Designing a minibinder against PqqD

The target was the putative coenzyme PQQ synthesis protein D (PqqD) from Desulfamplus magnetovallimortis.

Target sequence: MREKLGKKLCINNDLTWRDLNGELVVLNSKNGDYHMFNEVGRLIWLALVDNQNTSDIATSITESFEVDFDHALKDVQNFVHDIAQRGLLK

Starting binder sequence: SAELMRIVERLGNRFAGLVKEIWRLADPEQRGSLLKIIKAFEKAAAKAKNGQEMKEALEDAVIKSIVLRKRVKEKLRAEATGLN

Modelled complex:
Amino acid sequence: MREKLGKKLCINNDLTWRDLNGELVVLNSKNGDYHMFNEVGRLIWLALVDNQNTSDIATSITESFEVDFDHALKDVQNFVHDIAQRGLLK
Amino acid sequence: SAELMRIVERLGNRFAGLVKEIWRLADPEQRGSLLKIIKAFEKAAAKAKNGQEMKEALEDAVIKSIVLRKRVKEKLRAEATGLN
């Protein structure tokens, strides 16, 4: 499991985000950077904001898309890694 | 605070840049959409009582403008490839 043991994933407090007509935009107000996510990324982001763990998010992906759990979990873990590298997590 | 004022200034510069880029590239309908974003911002800014409220007004304007710019660019790309 790529998730940090004993540490809850938390979205950075400096972010403002909106889901506008199915387009999710995340704005870092501190530095002016922004990020847009595709449909899968949007689902993962909203679930993280709702404090869901990576396993539950992966399950949700299998229900919305025709992929198995291991594939979905890898996608979630890769997404979490990517947003961590971009400074979007605490 | 000094940090809040720097954030407000950065957001303002970002909004101004988005306005210029969208206006240059947009068709008349899309320019109308931009004017609605500007009007909404002007109303919120006129009511803003402090830096935090100004930051919130700018964040809203910037996010809406980012989405509009994406649509402007998508239309131009479609026209350039002949997929109209």
């Amino acid at each position: 499991m790529r998730e940090k043991l004993g540490k809850k994933l938390c979205i950075n407090n400096d972010l403002t985000w909106r889901d506008l007509n199915g387009e999710l935009v995340v704005l870092n107000s501190k530095n002016g950077d922004y990020h847009m996510f595709n449909e899968v990324g949007r689902l993962i982001w909203l679930a993280l904001v709702d404090n869901q763990n990576t396993s539950d998010i992966a399950t949700s992906i299998t229900e919305s898309f025709e992929v198995d759990f291991d594939h979905a979990l890898k996608d979630v873990q890769n997404f979490v890694h990517d947003i961590a590298q971009r400074g979007l997590l605490k | 605070s000094a940090e809040l004022m720097r954030i407000v200034e950065r957001l303002g510069n970002r909004f101004a840049g988005l306005v210029k880029e969208i206006w240059r590239l947009a068709d008349p309908e899309q320019r109308g959409s931009l004017l609605k974003i500007i009007k909404a911002f002007e109303k919120a800014a006129a009511k803003a009582k402090n830096g935090q409220e100004m930051k919130e007004a700018l964040e809203d304007a910037v996010i809406k403008s980012i989405v509009l710019r994406k649509r402007v660019k998508e239309k131009l790309r479609a026209e350039a490839t002949g997929l109209n």

All structures and binding effects described here were computed, and none was measured.

The first candidate combined L11I and I66V, and in their presence predicted binding appeared unaffected. In the binder's first helix, L11 had only grazed the target's L27 and S29, whereas isoleucine packed against S29. In the third helix, the smaller valine kept I66's contacts with the target's V25 and Y34 and added M36. Elsewhere, the binder's R14 gained a salt bridge to the target's D33, while E3 lost its salt bridge to the target's K30 and I7 lost contact with S29. These gains and losses may have cancelled out. The starting design remained the parent sequence.

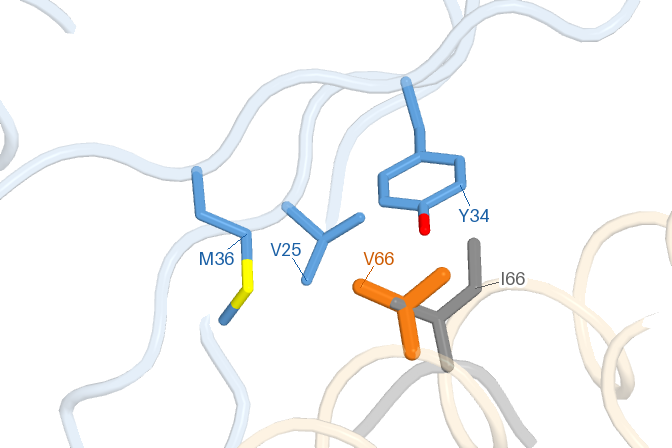
I66V beside the target's V25, Y34 and M36, with the old side chain in gray, the new one in orange and target residues in blue. Only one of the repeated predictions is pictured each time, with dashes for its possible hydrogen bonds; the description keeps to bonds found in a majority of the models.

The next candidate paired E59G with I66V and, benchmarked against the parent sequence, ranked lower for predicted binding. The binder's E59, in the third helix, had hydrogen bonded to the target's T16 and S29 and packed against T16 and L27. Glycine has no side chain to do either job and tends to loosen helices. I66V had been tolerated alongside L11I, which cast suspicion on E59G, but neither change was tested alone and the complex could not be modelled reliably. Both were dropped.

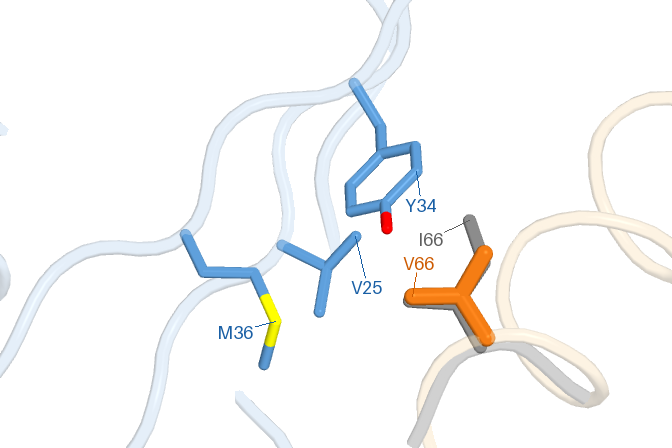
I66V with the target's V25, Y34 and M36.

Given P28A, the model expected binding to be essentially unaltered. This position lay in the binder's second helix, and neither proline nor alanine made lasting contact with the target. Alanine generally suits a helix better, but that brought no evident benefit here, and the parent sequence stayed as it was.

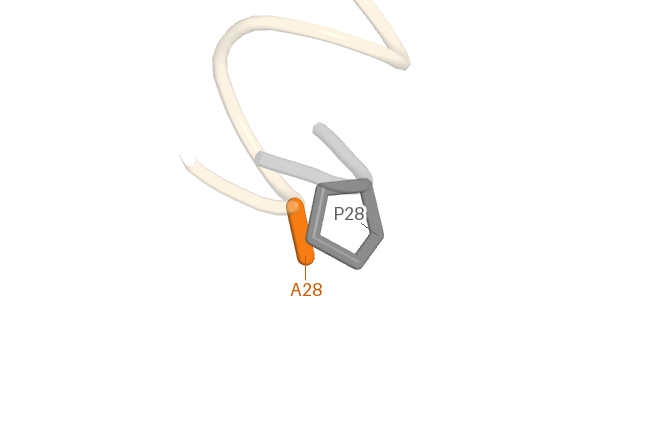
P28A, with no target residue near enough to draw.

With R10N and I63Y present, predicted binding appeared diminished. The binder's R10 had reached from the first helix to hydrogen bond with the backbone of the target's K30 and lie against N31, a long stretch for asparagine. I63, in the third helix, had packed on the target's strand residues R18, V25 and L27, where a tyrosine ring may have been too bulky. No dependable binding arrangement emerged to check either idea, and neither change was kept.

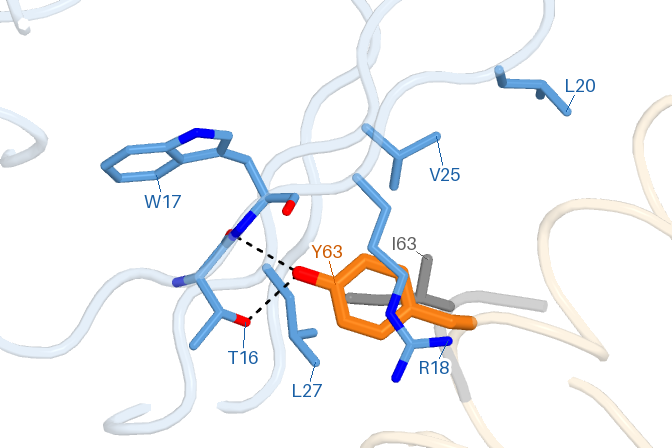
I63Y among the target's T16, W17, R18, L20, V25 and L27.

Set against the parent sequence, the R14M candidate ranked higher for predicted binding. The arginine, in the binder's first helix, had packed against the target's G32 and hydrogen bonded to its backbone. Methionine gave up the hydrogen bond but kept the packing. Glycine leaves the backbone around it exposed, and a long, flexible, nonpolar side chain may have covered that spot without the cost of pulling a charge out of water. R14M entered the parent sequence.

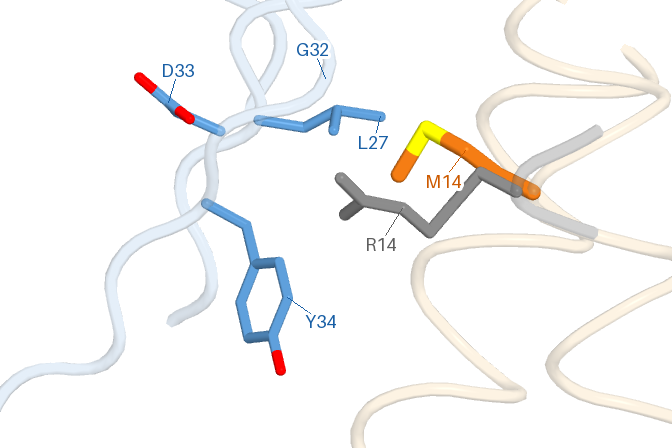
R14M near the target's L27, G32, D33 and Y34.

Given G32A and L35E, both in the binder's second helix, the model expected improved binding. Neither position touched the target consistently before or after, so the contacts did not explain the gain. Alanine favors helices more than glycine does, and glutamate is more at home in water than leucine, so the binder's own fold may have benefited. The two changes were carried forward together, their separate contributions unknown.

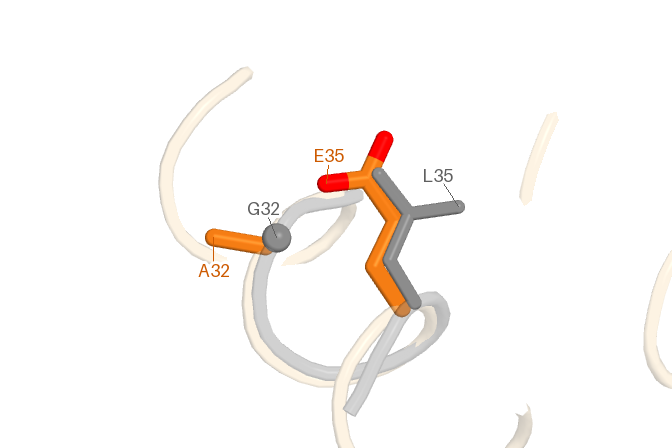
The binder's G32A and L35E, with no target residue within drawing range.

In the presence of K55N, predicted binding appeared sharply diminished. K55, in the binder's third helix, had only brushed the target's S29, and asparagine lost even that. So faint a contact hardly accounted for so large a drop. One possibility was that asparagine, a poor helix former, unsettled the turn leading to the binder's E59. The lysine stayed.

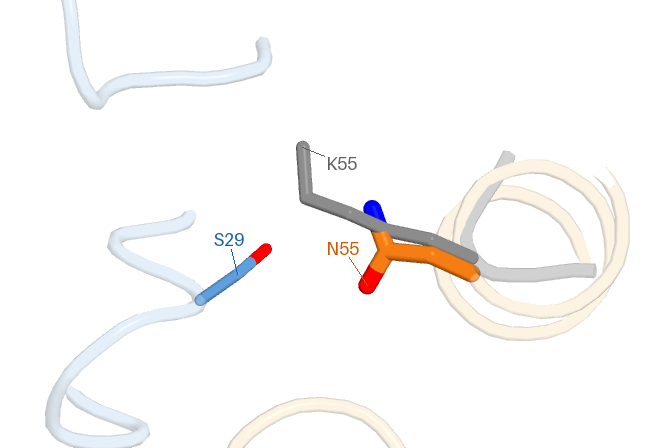
K55N next to the target's S29.

The candidate with K20E and K64M ranked above the parent sequence for predicted binding. Position 20, in the binder's first helix, had no regular contact with the target as lysine or glutamate. Position 64, in the third helix, only skimmed the target's L20 as lysine or methionine. A nonpolar neighbor might suit that leucine better, and the pair also made the binder less positively charged, but the contacts offered no clear explanation. Both changes joined the parent sequence.

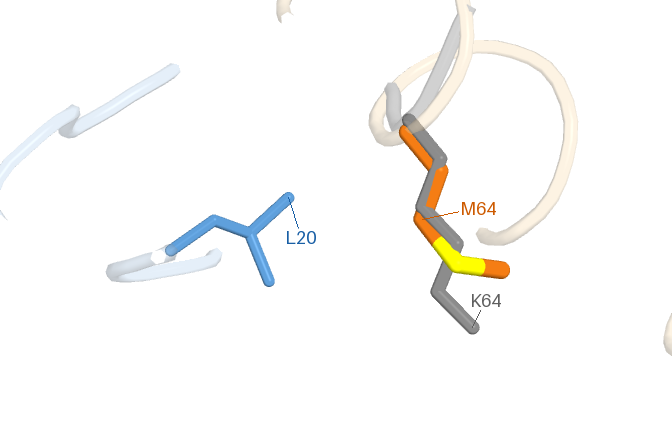
K64M next to the target's L20.

Given E59N and V62Q, the model expected much weaker binding. Both positions sat in the binder's third helix and had packed on the target's L27. Asparagine is shorter than glutamate and uncharged, so it may have been unable to reproduce the hydrogen bonds to the target's T16 and S29. Glutamine put a polar group where valine had offered a greasy surface to the leucine. The candidate could not be placed on the target with confidence, leaving both explanations tentative, and it was discarded.

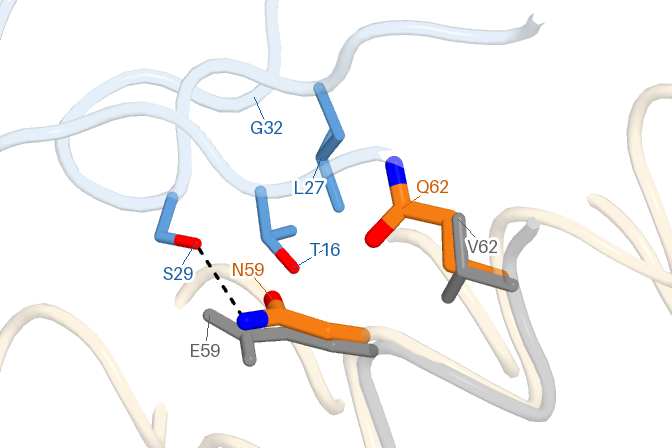
E59N and V62Q with the target's T16, L27, S29 and G32.

With I63Q alone, predicted binding appeared greatly diminished. In the parent sequence, the binder's I63 nestled among the target's T16, R18, V25 and L27. Glutamine would bring an amide into this largely nonpolar patch, probably without enough hydrogen bonding partners to make up for the water it shed. No reliable bound structure was obtained, but this single change showed how much the prediction depended on position 63. Isoleucine was retained.

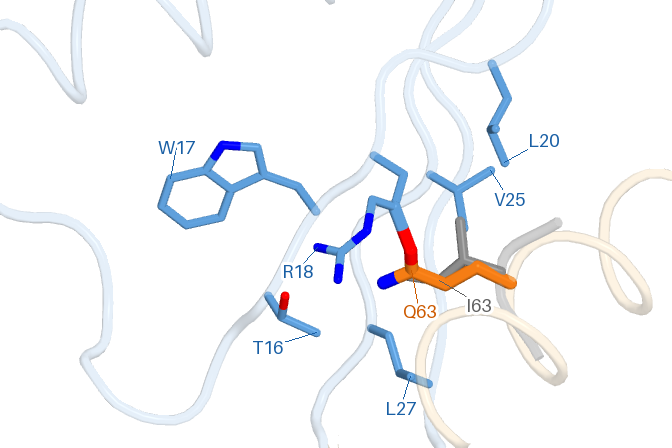
I63Q among the target's T16, W17, R18, L20, V25 and L27.

Benchmarked against the parent sequence, the M14N candidate ranked lower for predicted binding. The binder's methionine had rested on the target's G32, which the shorter, polar asparagine scarcely reached. Together with the earlier result for arginine, this suggested that the position benefited from both length and nonpolar character. Methionine stayed.

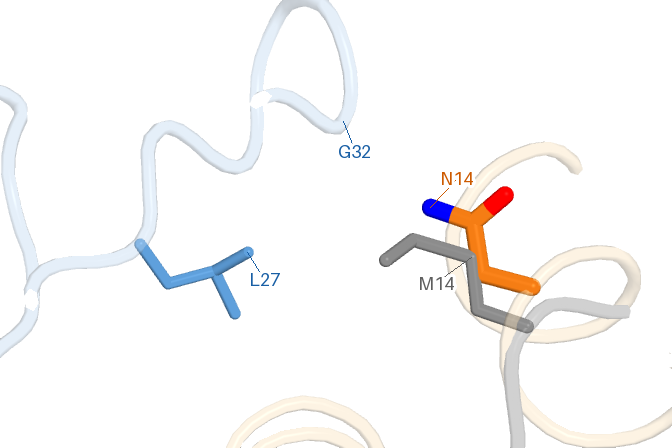
M14N near the target's L27 and G32.

Given L11G and V67D, the model expected a steep loss of binding. In the parent sequence, the binder's L11 packed on the target's S29, and V67, in the third helix, packed on the target's L20. Glycine removed the first side chain altogether. Aspartate put a negative charge where it would face a leucine, not far from the target's acidic E23. Either could have been costly, and the modelled complex was too uncertain to tell which. Neither was kept.

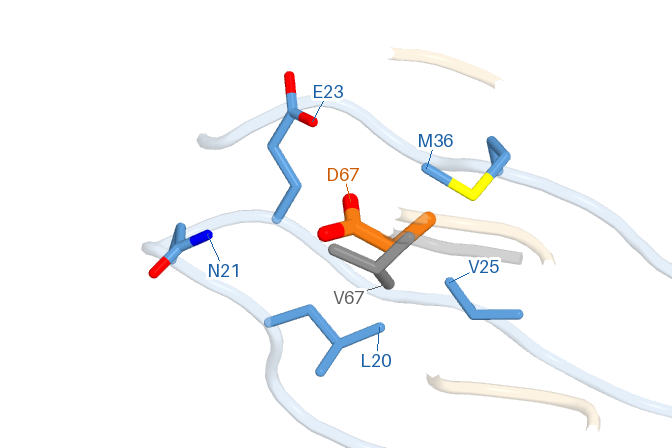
V67D with the target's L20, N21, E23, V25 and M36.

In the presence of I7L and R69K, predicted binding appeared far weaker. I7, in the binder's first helix, had packed on the target's loop residues S29 and K30, while leucine held only K30. R69, in the third helix, had hydrogen bonded to the target's Y34, which the shorter lysine hardly touched. The binder's E59 also lost its hydrogen bond to S29. New packing between the binder's R10 and K30, and relief of a like-charge encounter between the binder's E74 and the target's E23, apparently did not compensate. Both changes were dropped.

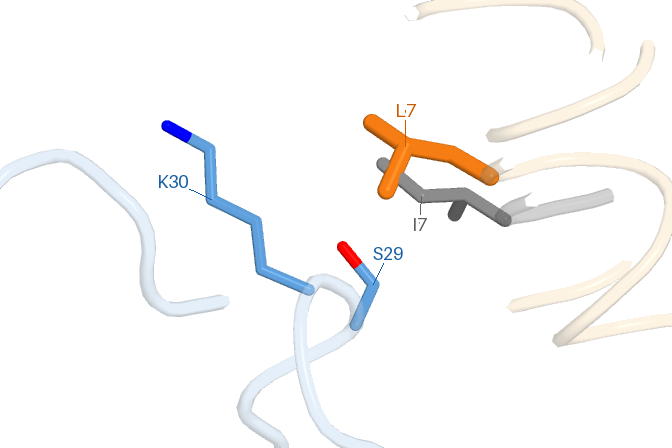
I7L beside the target's S29 and K30.

Compared with the parent sequence, the candidate carrying D60N and V67T ranked far lower for predicted binding. Each change kept roughly the same shape in the binder's third helix but altered the chemistry. D60 had formed a salt bridge with the target's R18, which neutral asparagine reduced to a hydrogen bond. Threonine still packed on the target's L20, but with a hydroxyl in place of one of valine's methyl groups. The binder's I66 also lost contact with the target's V25. Lost charge pairing, poorer nonpolar packing or both may have been responsible, and the parent sequence stood.

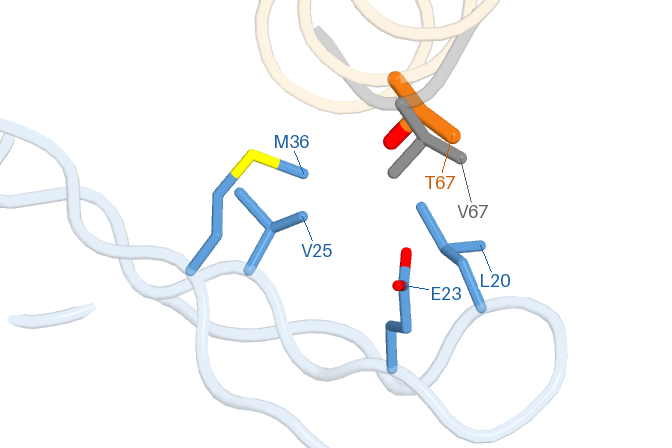
V67T with the target's L20, E23, V25 and M36.

Given E59D and I63V, the model expected greatly diminished binding. Each change shortened a binder side chain by one carbon. Aspartate kept the hydrogen bonds to the target's T16 and S29 but no longer packed on L27. Valine still met the target's R18, V25 and L27 but lost T16. The loss could not be assigned to either change alone, though it suggested that preserving hydrogen bonds was not enough when the surrounding packing thinned. The candidate was set aside.

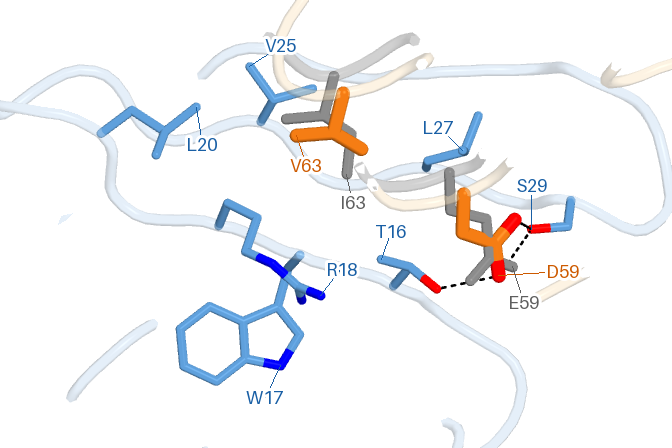
I63V and E59D with the target's T16, W17, R18, L20, V25, L27 and S29.

With D60Y and I66W present, predicted binding appeared severely diminished. Tyrosine removed the binder's negative charge opposite the target's R18. Tryptophan put a large, rigid ring system where I66 had fitted against the target's V25, Y34 and M36, and it may have lacked room. No trustworthy bound arrangement was found, so the two effects could not be separated, and neither change was kept.

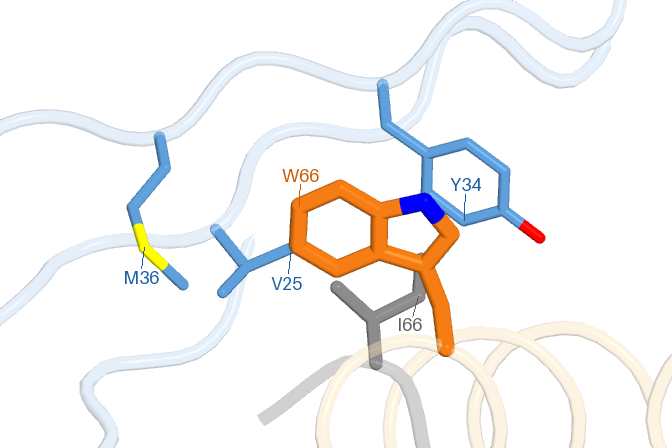
I66W with the target's V25, Y34 and M36.

The best design overall carried R14M, K20E, G32A, L35E and K64M. It ranked far above the starting design for predicted binding, and its interface was modelled with confidence.

Final binder sequence: SAELMRIVERLGNMFAGLVEEIWRLADPEQRASLEKIIKAFEKAAAKAKNGQEMKEALEDAVIMSIVLRKRVKEKLRAEATGLN

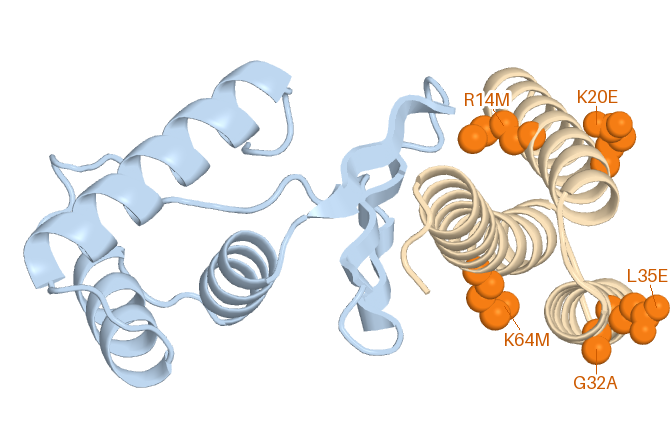
The final complex, with the target in pale blue, the binder in pale orange and the side chains that differ from the start as orange spheres.

For this target, the predictions favor a helix that lays medium-sized nonpolar side chains across the exposed strands. The binder's I63 sits at the center, on the target's T16, R18, V25 and L27. Around it, the binder's V62 meets L27, I66 meets V25, Y34 and M36, and V67 meets L20. Polar partners frame this patch: the binder's E59 hydrogen bonds to the target's T16 and S29 while packing on L27, D60 pairs with R18, R69 hydrogen bonds to Y34, and K70 pairs with E23. From the first helix, the binder's I7, R10, L11 and M14 cover the target's S29 to G32, with methionine preferred over arginine or asparagine at position 14.

The predictions argue most directly against glutamine at binder position 63 and asparagine at 14 or 55. Paired changes also caution, less certainly, against aromatic rings at 60, 63 or 66, polar residues at 62 or 67, shorter side chains at 59, 63 or 69, and loss of the charge at 60. They favor keeping the third helix's contacts intact and seeking gains at the rim of the interface and beyond it.